# Fitting a minibinder to 5-hydroxyisourate hydrolase

Let's begin with a tyrosine. It sat in the tail of our target, 5-hydroxyisourate hydrolase from *Erpetoichthys calabaricus*, and the end of a helix from a 63-residue minibinder lay against its ring. Every structure here was predicted, and every binding outcome was inferred from those predictions rather than measured.

The target: MRMALASGSILTTHVLNTANGIPAAHLGLSIHRADSVHSEWNFVSTGITNSDGRCFNLLTSETFTPGIYKIRFETGDYWNKLGEVGFYPYVEIIFNITDPTQKHHLPLLISRFSYSTYRGS

The starting binder: SIPPEERIVRLTITLILKNGEVRVLVVPLKRGKGKRIIRLIVEMYEESGLPVKEVIVKEEVLQ

Folding the sequences together gives this model.
Amino acid sequence: MRMALASGSILTTHVLNTANGIPAAHLGLSIHRADSVHSEWNFVSTGITNSDGRCFNLLTSETFTPGIYKIRFETGDYWNKLGEVGFYPYVEIIFNITDPTQKHHLPLLISRFSYSTYRGS
Amino acid sequence: SIPPEERIVRLTITLILKNGEVRVLVVPLKRGKGKRIIRLIVEMYEESGLPVKEVIVKEEVLQ
Repeated sequence: MRMALASGSILTTHVLNTANGIPAAHLGLSIHRADSVHSEWNFVSTGITNSDGRCFNLLTSETFTPGIYKIRFETGDYWNKLGEVGFYPYVEIIFNITDPTQKHHLPLLISRFSYSTYRGS
Repeated sequence: SIPPEERIVRLTITLILKNGEVRVLVVPLKRGKGKRIIRLIVEMYEESGLPVKEVIVKEEVLQ
């Protein structure tokens, strides 16, 4: 896995639909950054997963400032498009980025009744 | 009542990583999808910089 940095990519994600054993394709998501002074979430970017369940360029060196971020996965809409109903209307994962020179990979495993994540590189 | 191919199983997937760490995943899914999802999960861990040394799987039928 290499070290040739994809131009401008600090944060990527990969979503798997574990219930059906497939990538979670065409799943919408958005990223916000915490503004602790005003107790607010400020919009940073939005994206949609491709046919492999991946979304790239969610946070780039040009938009990055160190801080607390959240990524919101529109999992409820994803299940609805499949004709299913999930327990979670969406999933939000809050994380801290301190070093913009490192890649951050945030995977998400979803079923209608559970989700899990872990930090990758 | 529930056709066999629509039954839900619970996989307990233990990933032993090359760095010595262990991850345990509990994955409910439609029966027959286990090999595919395990492959996708292992590929995702490799992409994440967490190469997998060994996979141990236990399957339980939930219905």

That tyrosine was target Y118. The binder's helix also crossed target H14, L16, I22, P107 and L109, while its second strand met target T18 and A19. Each variant was built on the best design so far, which we'll call the parent sequence.

## K33Q and M44F

Both mutations fell on the binder's helix, where K33 grazed target N20 and M44 nestled among target H14, L16, P107, L109 and Y118. What this variant did to predicted binding was reduce it. No reliable pose emerged. Perhaps the rigid ring fitted poorly, though either mutation could have been responsible.

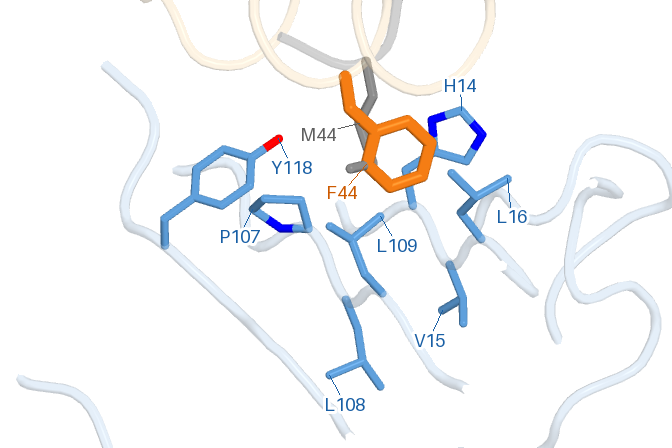
Binder M44F near target H14, L16, P107 and Y118, with the old side chain gray, the new one orange and target residues blue. Only one of the repeated predictions is pictured each time, with dashes for its possible hydrogen bonds; a bond that most other predictions lack is treated as absent in the text.

## P28V

On the binder's second strand, P28 brushed target T18, A19, S111 and S114. Looking at P28V, the computed verdict was favorable, and it became the parent sequence. Valine only skimmed T18 and A19, but binder I41 gained contact with target L109, and binder G49's backbone hydrogen-bonded to target S121. Removing proline may have let the strand, and the binder with it, settle differently.

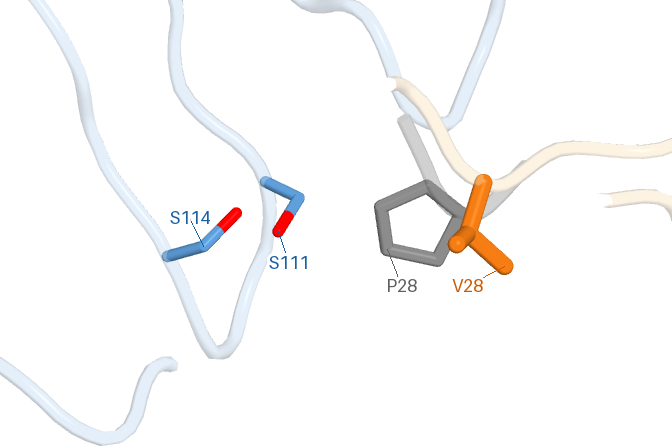
Binder P28V beside target S111 and S114.

## L25F

On the same strand, binder L25 now made only glancing contact with target L109. With phenylalanine there, predicted affinity diminished sharply. The binder could not be placed with confidence, suggesting that even a light contact left little room for a ring.

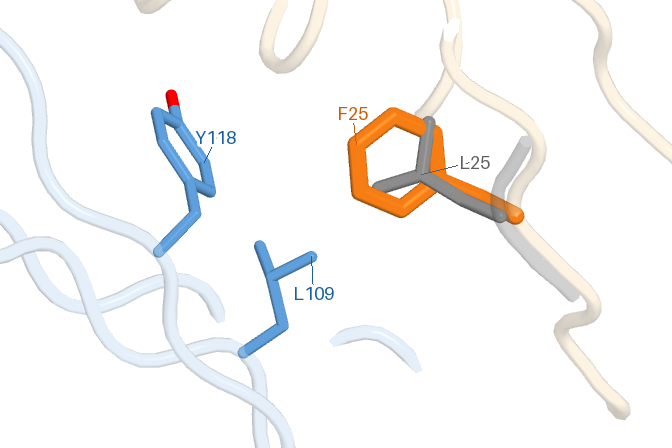
Binder L25F with target L109 and Y118.

## L29R and L50V

Binder L29, on the strand, rested against target T18 and A19, and binder L50, in a loop, against target Y118. What the pair did to modelled binding was greatly reduce it. The pose became uncertain. Partly burying a charge or shortening the loop's side chain could each have been costly.

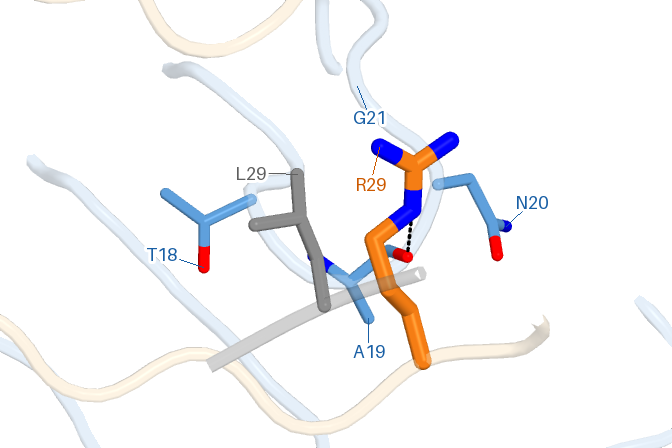
Binder L29R beside target T18, A19, N20 and G21.

## I41W

Back on the helix, binder I41 leaned on target L109. For tryptophan here, the predicted verdict was strongly unfavorable. No convincing complex formed, plausibly because the indole was too bulky for the space between helix and target.

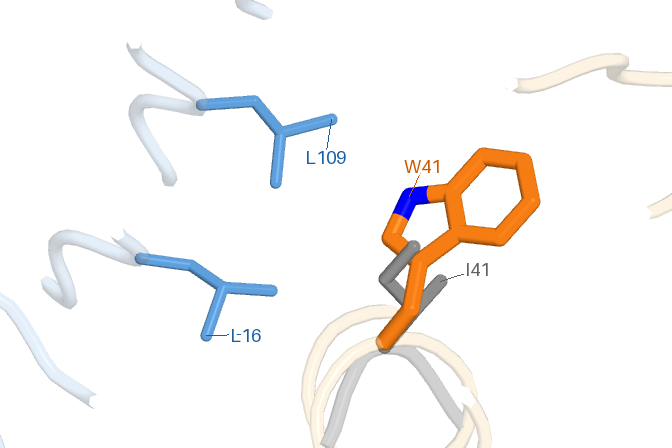
Binder I41W with target L16 and L109.

## M44A and E47H

Binder M44 lay between target L16, P107 and Y118, while E47, a turn along, hydrogen-bonded to target H14 and formed a salt bridge with target R54. Expected affinity fell far below that of the parent sequence. There was no dependable pose. Losing central packing and a charge pair together was probably too much, though we can't apportion the damage.

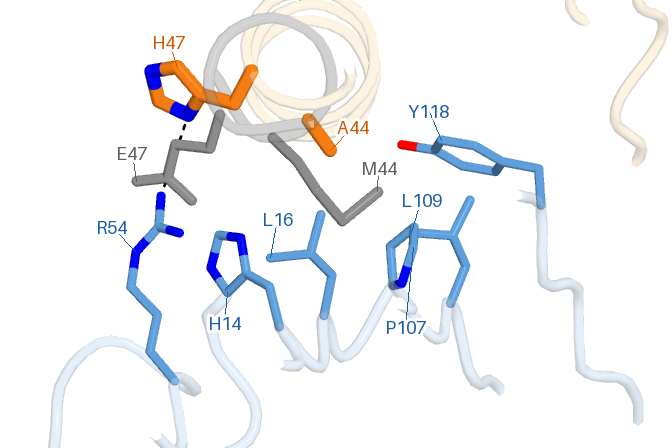
Binder M44A and E47H among target H14, L16, R54 and Y118.

## Y45F

Binder Y45, on the helix, lay against target Y118. What removing its hydroxyl did to predicted binding was reduce it. Phenylalanine still met Y118, but binder E47 lost its packing against target R54, and binder G49 its hydrogen bond to target S121. The hydroxyl may have helped seat this end of the helix.

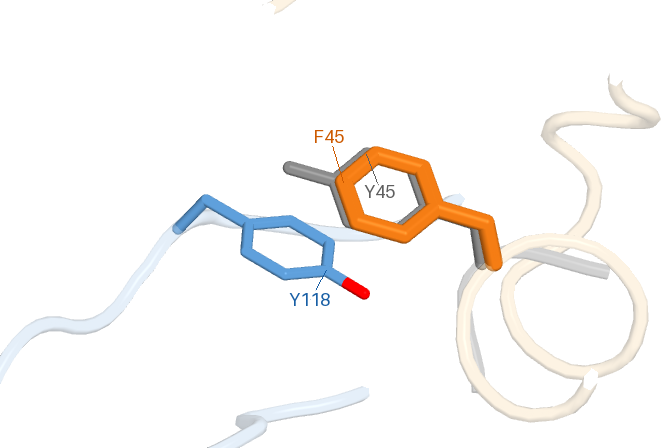
Binder Y45F beside target Y118.

## K33N

At the helix's other end, binder K33 touched target N20. Looking at K33N, the computed verdict was neutral, so the parent sequence stayed. Asparagine kept the contact and added a hydrogen bond to N20's backbone. At an interface's edge, such a bond may merely replace one with water.

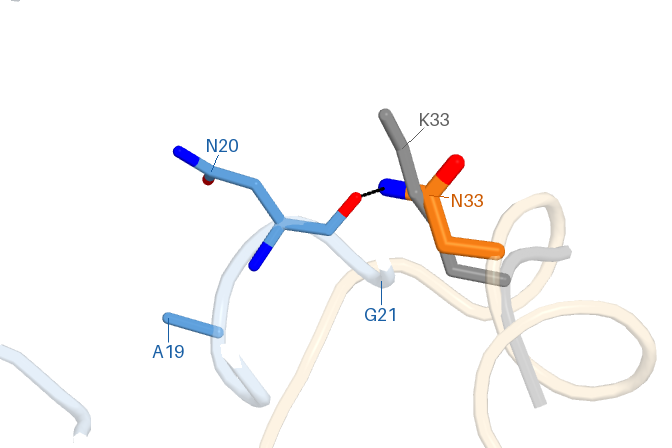
Binder K33N near target A19, N20 and G21.

## L40N and Y45F

In mid-helix, binder L40 covered target L16, I22 and P23, while binder Y45 met target Y118. Modelled affinity dropped steeply with these mutations, and no clear binding mode remained. Y45F had cost less alone, so putting a polar amide on that hydrophobic patch probably added to the loss.

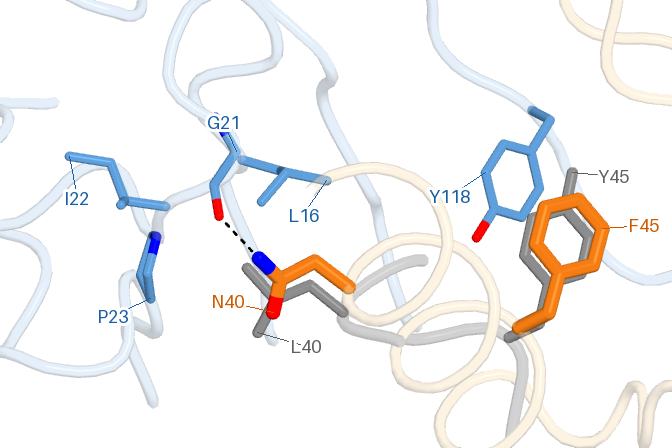
Binder L40N and Y45F with target L16, I22, P23 and Y118.

## M44I

Here binder M44, surrounded by target H14, L16, P107, L109 and Y118, changed alone. What isoleucine did to computed binding was reduce it severely. The pose was left unresolved. Hydrophobicity was apparently not enough: isoleucine branches beside the backbone and lacks methionine's flexible reach.

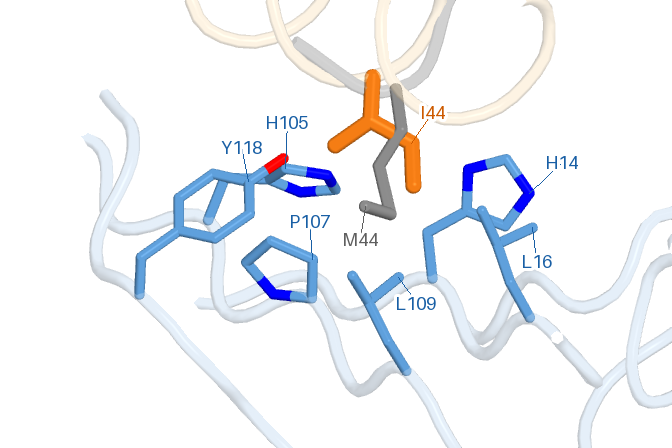
Binder M44I among target H14, L16, P107 and Y118.

## M44Q

The same methionine, in the same surroundings, next became glutamine. The predicted verdict was strongly favorable, giving us a new parent sequence. Binder Q44 still contacted target H14, L16, P107 and Y118, and hydrogen-bonded to H14's backbone and to Y118. Its slender side chain probably preserved the reach while satisfying polar partners. The gain came although binder positions 41 and 44 lost contact with target L109, and binder E47 and S48 lost their respective hydrogen bonds to H14 and Y118.

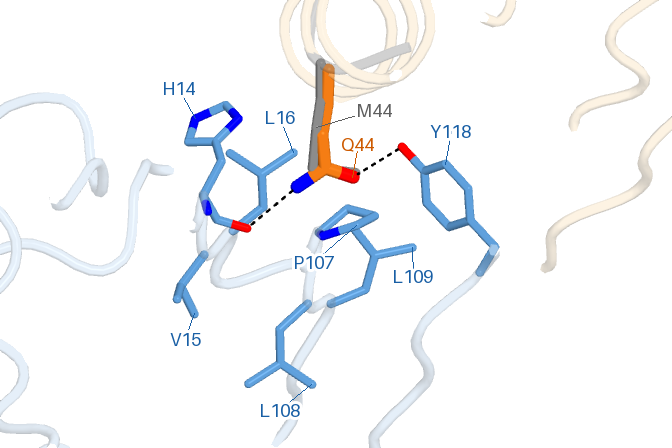
Binder M44Q among target H14, L16, P107 and Y118.

## R36Y

Earlier in the helix, binder R36 lay along target I22. With tyrosine, predicted affinity was about retained, and the parent sequence stood. The ring met target P23 instead, while binder L29 lost contact with target A19. It looked like a roughly even exchange.

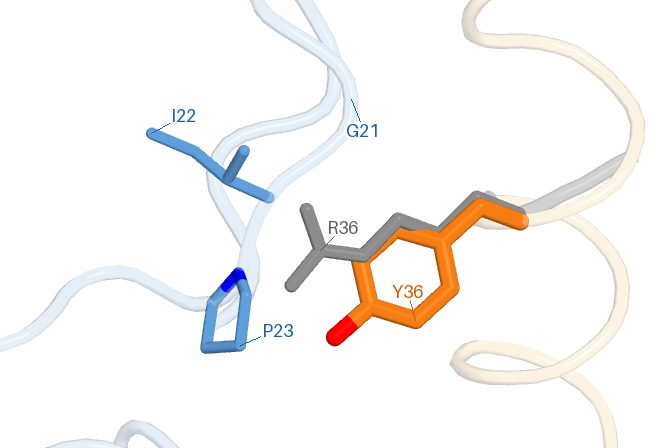
Binder R36Y beside target G21, I22 and P23.

## Y45H

Binder Y45 now both pressed against target Y118 and hydrogen-bonded to it through the backbone. What histidine did to expected binding was weaken it. H45 still touched and hydrogen-bonded to Y118, and binder K33 gained contact with target N20, so the contacts didn't explain the loss.

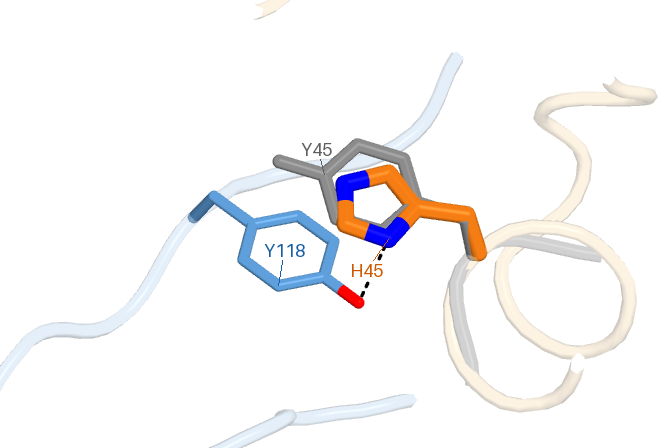
Binder Y45H beside target Y118.

## Y45G and G49Y

This variant removed the binder ring lying against target Y118 and added one at binder G49, a loop residue with no steady target contact. The modelled verdict was heavily unfavorable. No trustworthy pose was found. Glycine may have cost packing and helix stability, or the loop may not have accommodated tyrosine.

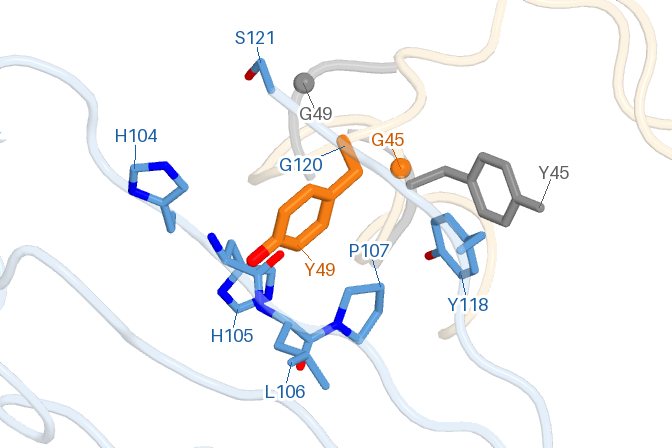
Binder Y45G and G49Y, laid onto the earlier design's pose, near target H105, P107, Y118 and S121.

## R36F and L40M

Binder R36 touched target I22, and binder L40 spanned target L16, I22 and P23. After both mutations, computed affinity was greatly diminished. F36 only grazed target G21, yet M40 kept leucine's partners and added G21, and binder K33 gained target N20. These contacts offered no clear explanation, and neither mutation was tested alone.

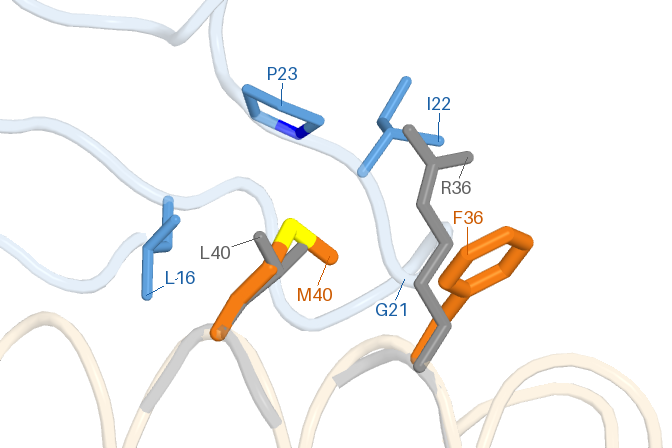
Binder R36F and L40M with target L16, G21, I22 and P23.

## R36Y and I37L

Binder R36 lay along target I22, and its neighbor I37 against target T18 and G21. What this variant did to predicted binding was improve it, and both mutations were carried forward. Y36 brushed target G21 and P23, while L37 kept isoleucine's partners. Since R36Y alone had been neutral, I37L seemed to make the difference, at least alongside tyrosine. Leucine's greater preference for helices may have helped.

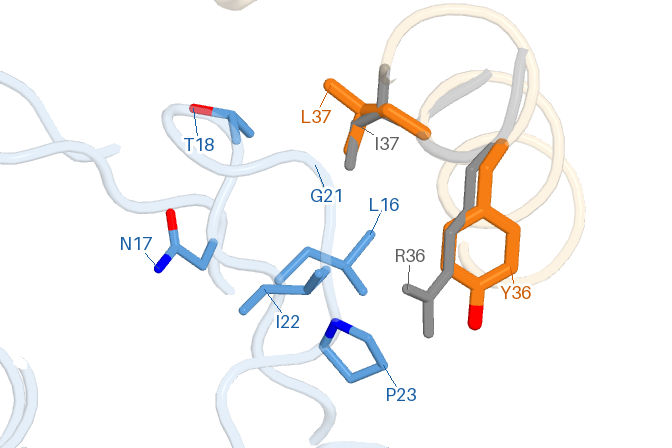
Binder R36Y and I37L near target T18, G21, I22 and P23.

## L40F and E43D

On the helix, binder L40 covered target L16, I22 and P23, while binder E43 just reached target R54. Looking at this pair, the computed verdict was deeply unfavorable. The binder had no well-defined placement. The ring may have crowded the patch, or aspartate may have weakened the helix.

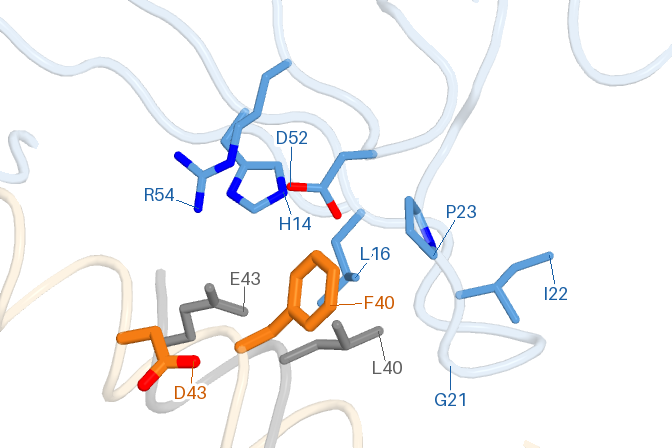
Binder L40F and E43D with target L16, I22, P23 and R54.

## What this target wanted

The best design carried P28V, R36Y, I37L and M44Q. Its interface was confidently modelled, and its predicted binding was far better than the starting binder's.

Its sequence: SIPPEERIVRLTITLILKNGEVRVLVVVLKRGKGKYLIRLIVEQYEESGLPVKEVIVKEEVLQ

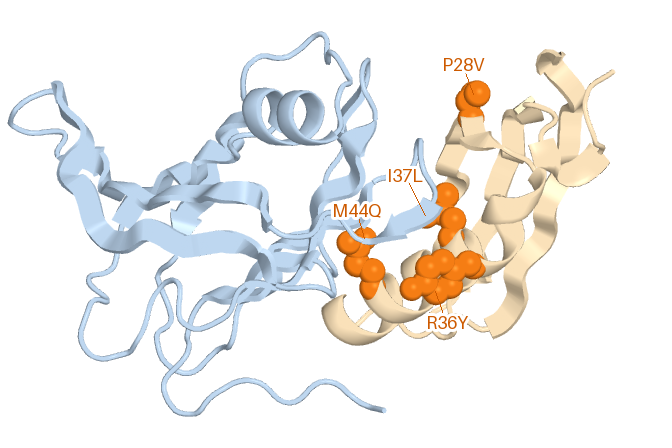
The whole final complex, with the target pale blue, the binder pale orange and side chains that differ from the start as orange spheres.

So what should we take away? At the center, the predictions favored a slender side chain with a polar tip, binder Q44, linking target H14 and Y118. Beside it they preferred tyrosine at binder position 45 to phenylalanine or histidine.

Around that center, the favored design used aliphatic side chains: binder L40 on target L16, I22 and P23, binder L37 on target T18 and G21, binder V27 and L29 on target T18 and A19, and binder L50 on target Y118 and G120. Acidic binder E47 paired with target R54, and valine suited binder position 28 better than proline.

The predictions argued against aromatic bulk at binder positions 25 and 41, and against isoleucine at 44. More tentatively, since those mutations came in pairs, they discouraged a charge at 29, a ring or a tiny side chain at 44, and replacing the leucine at 40.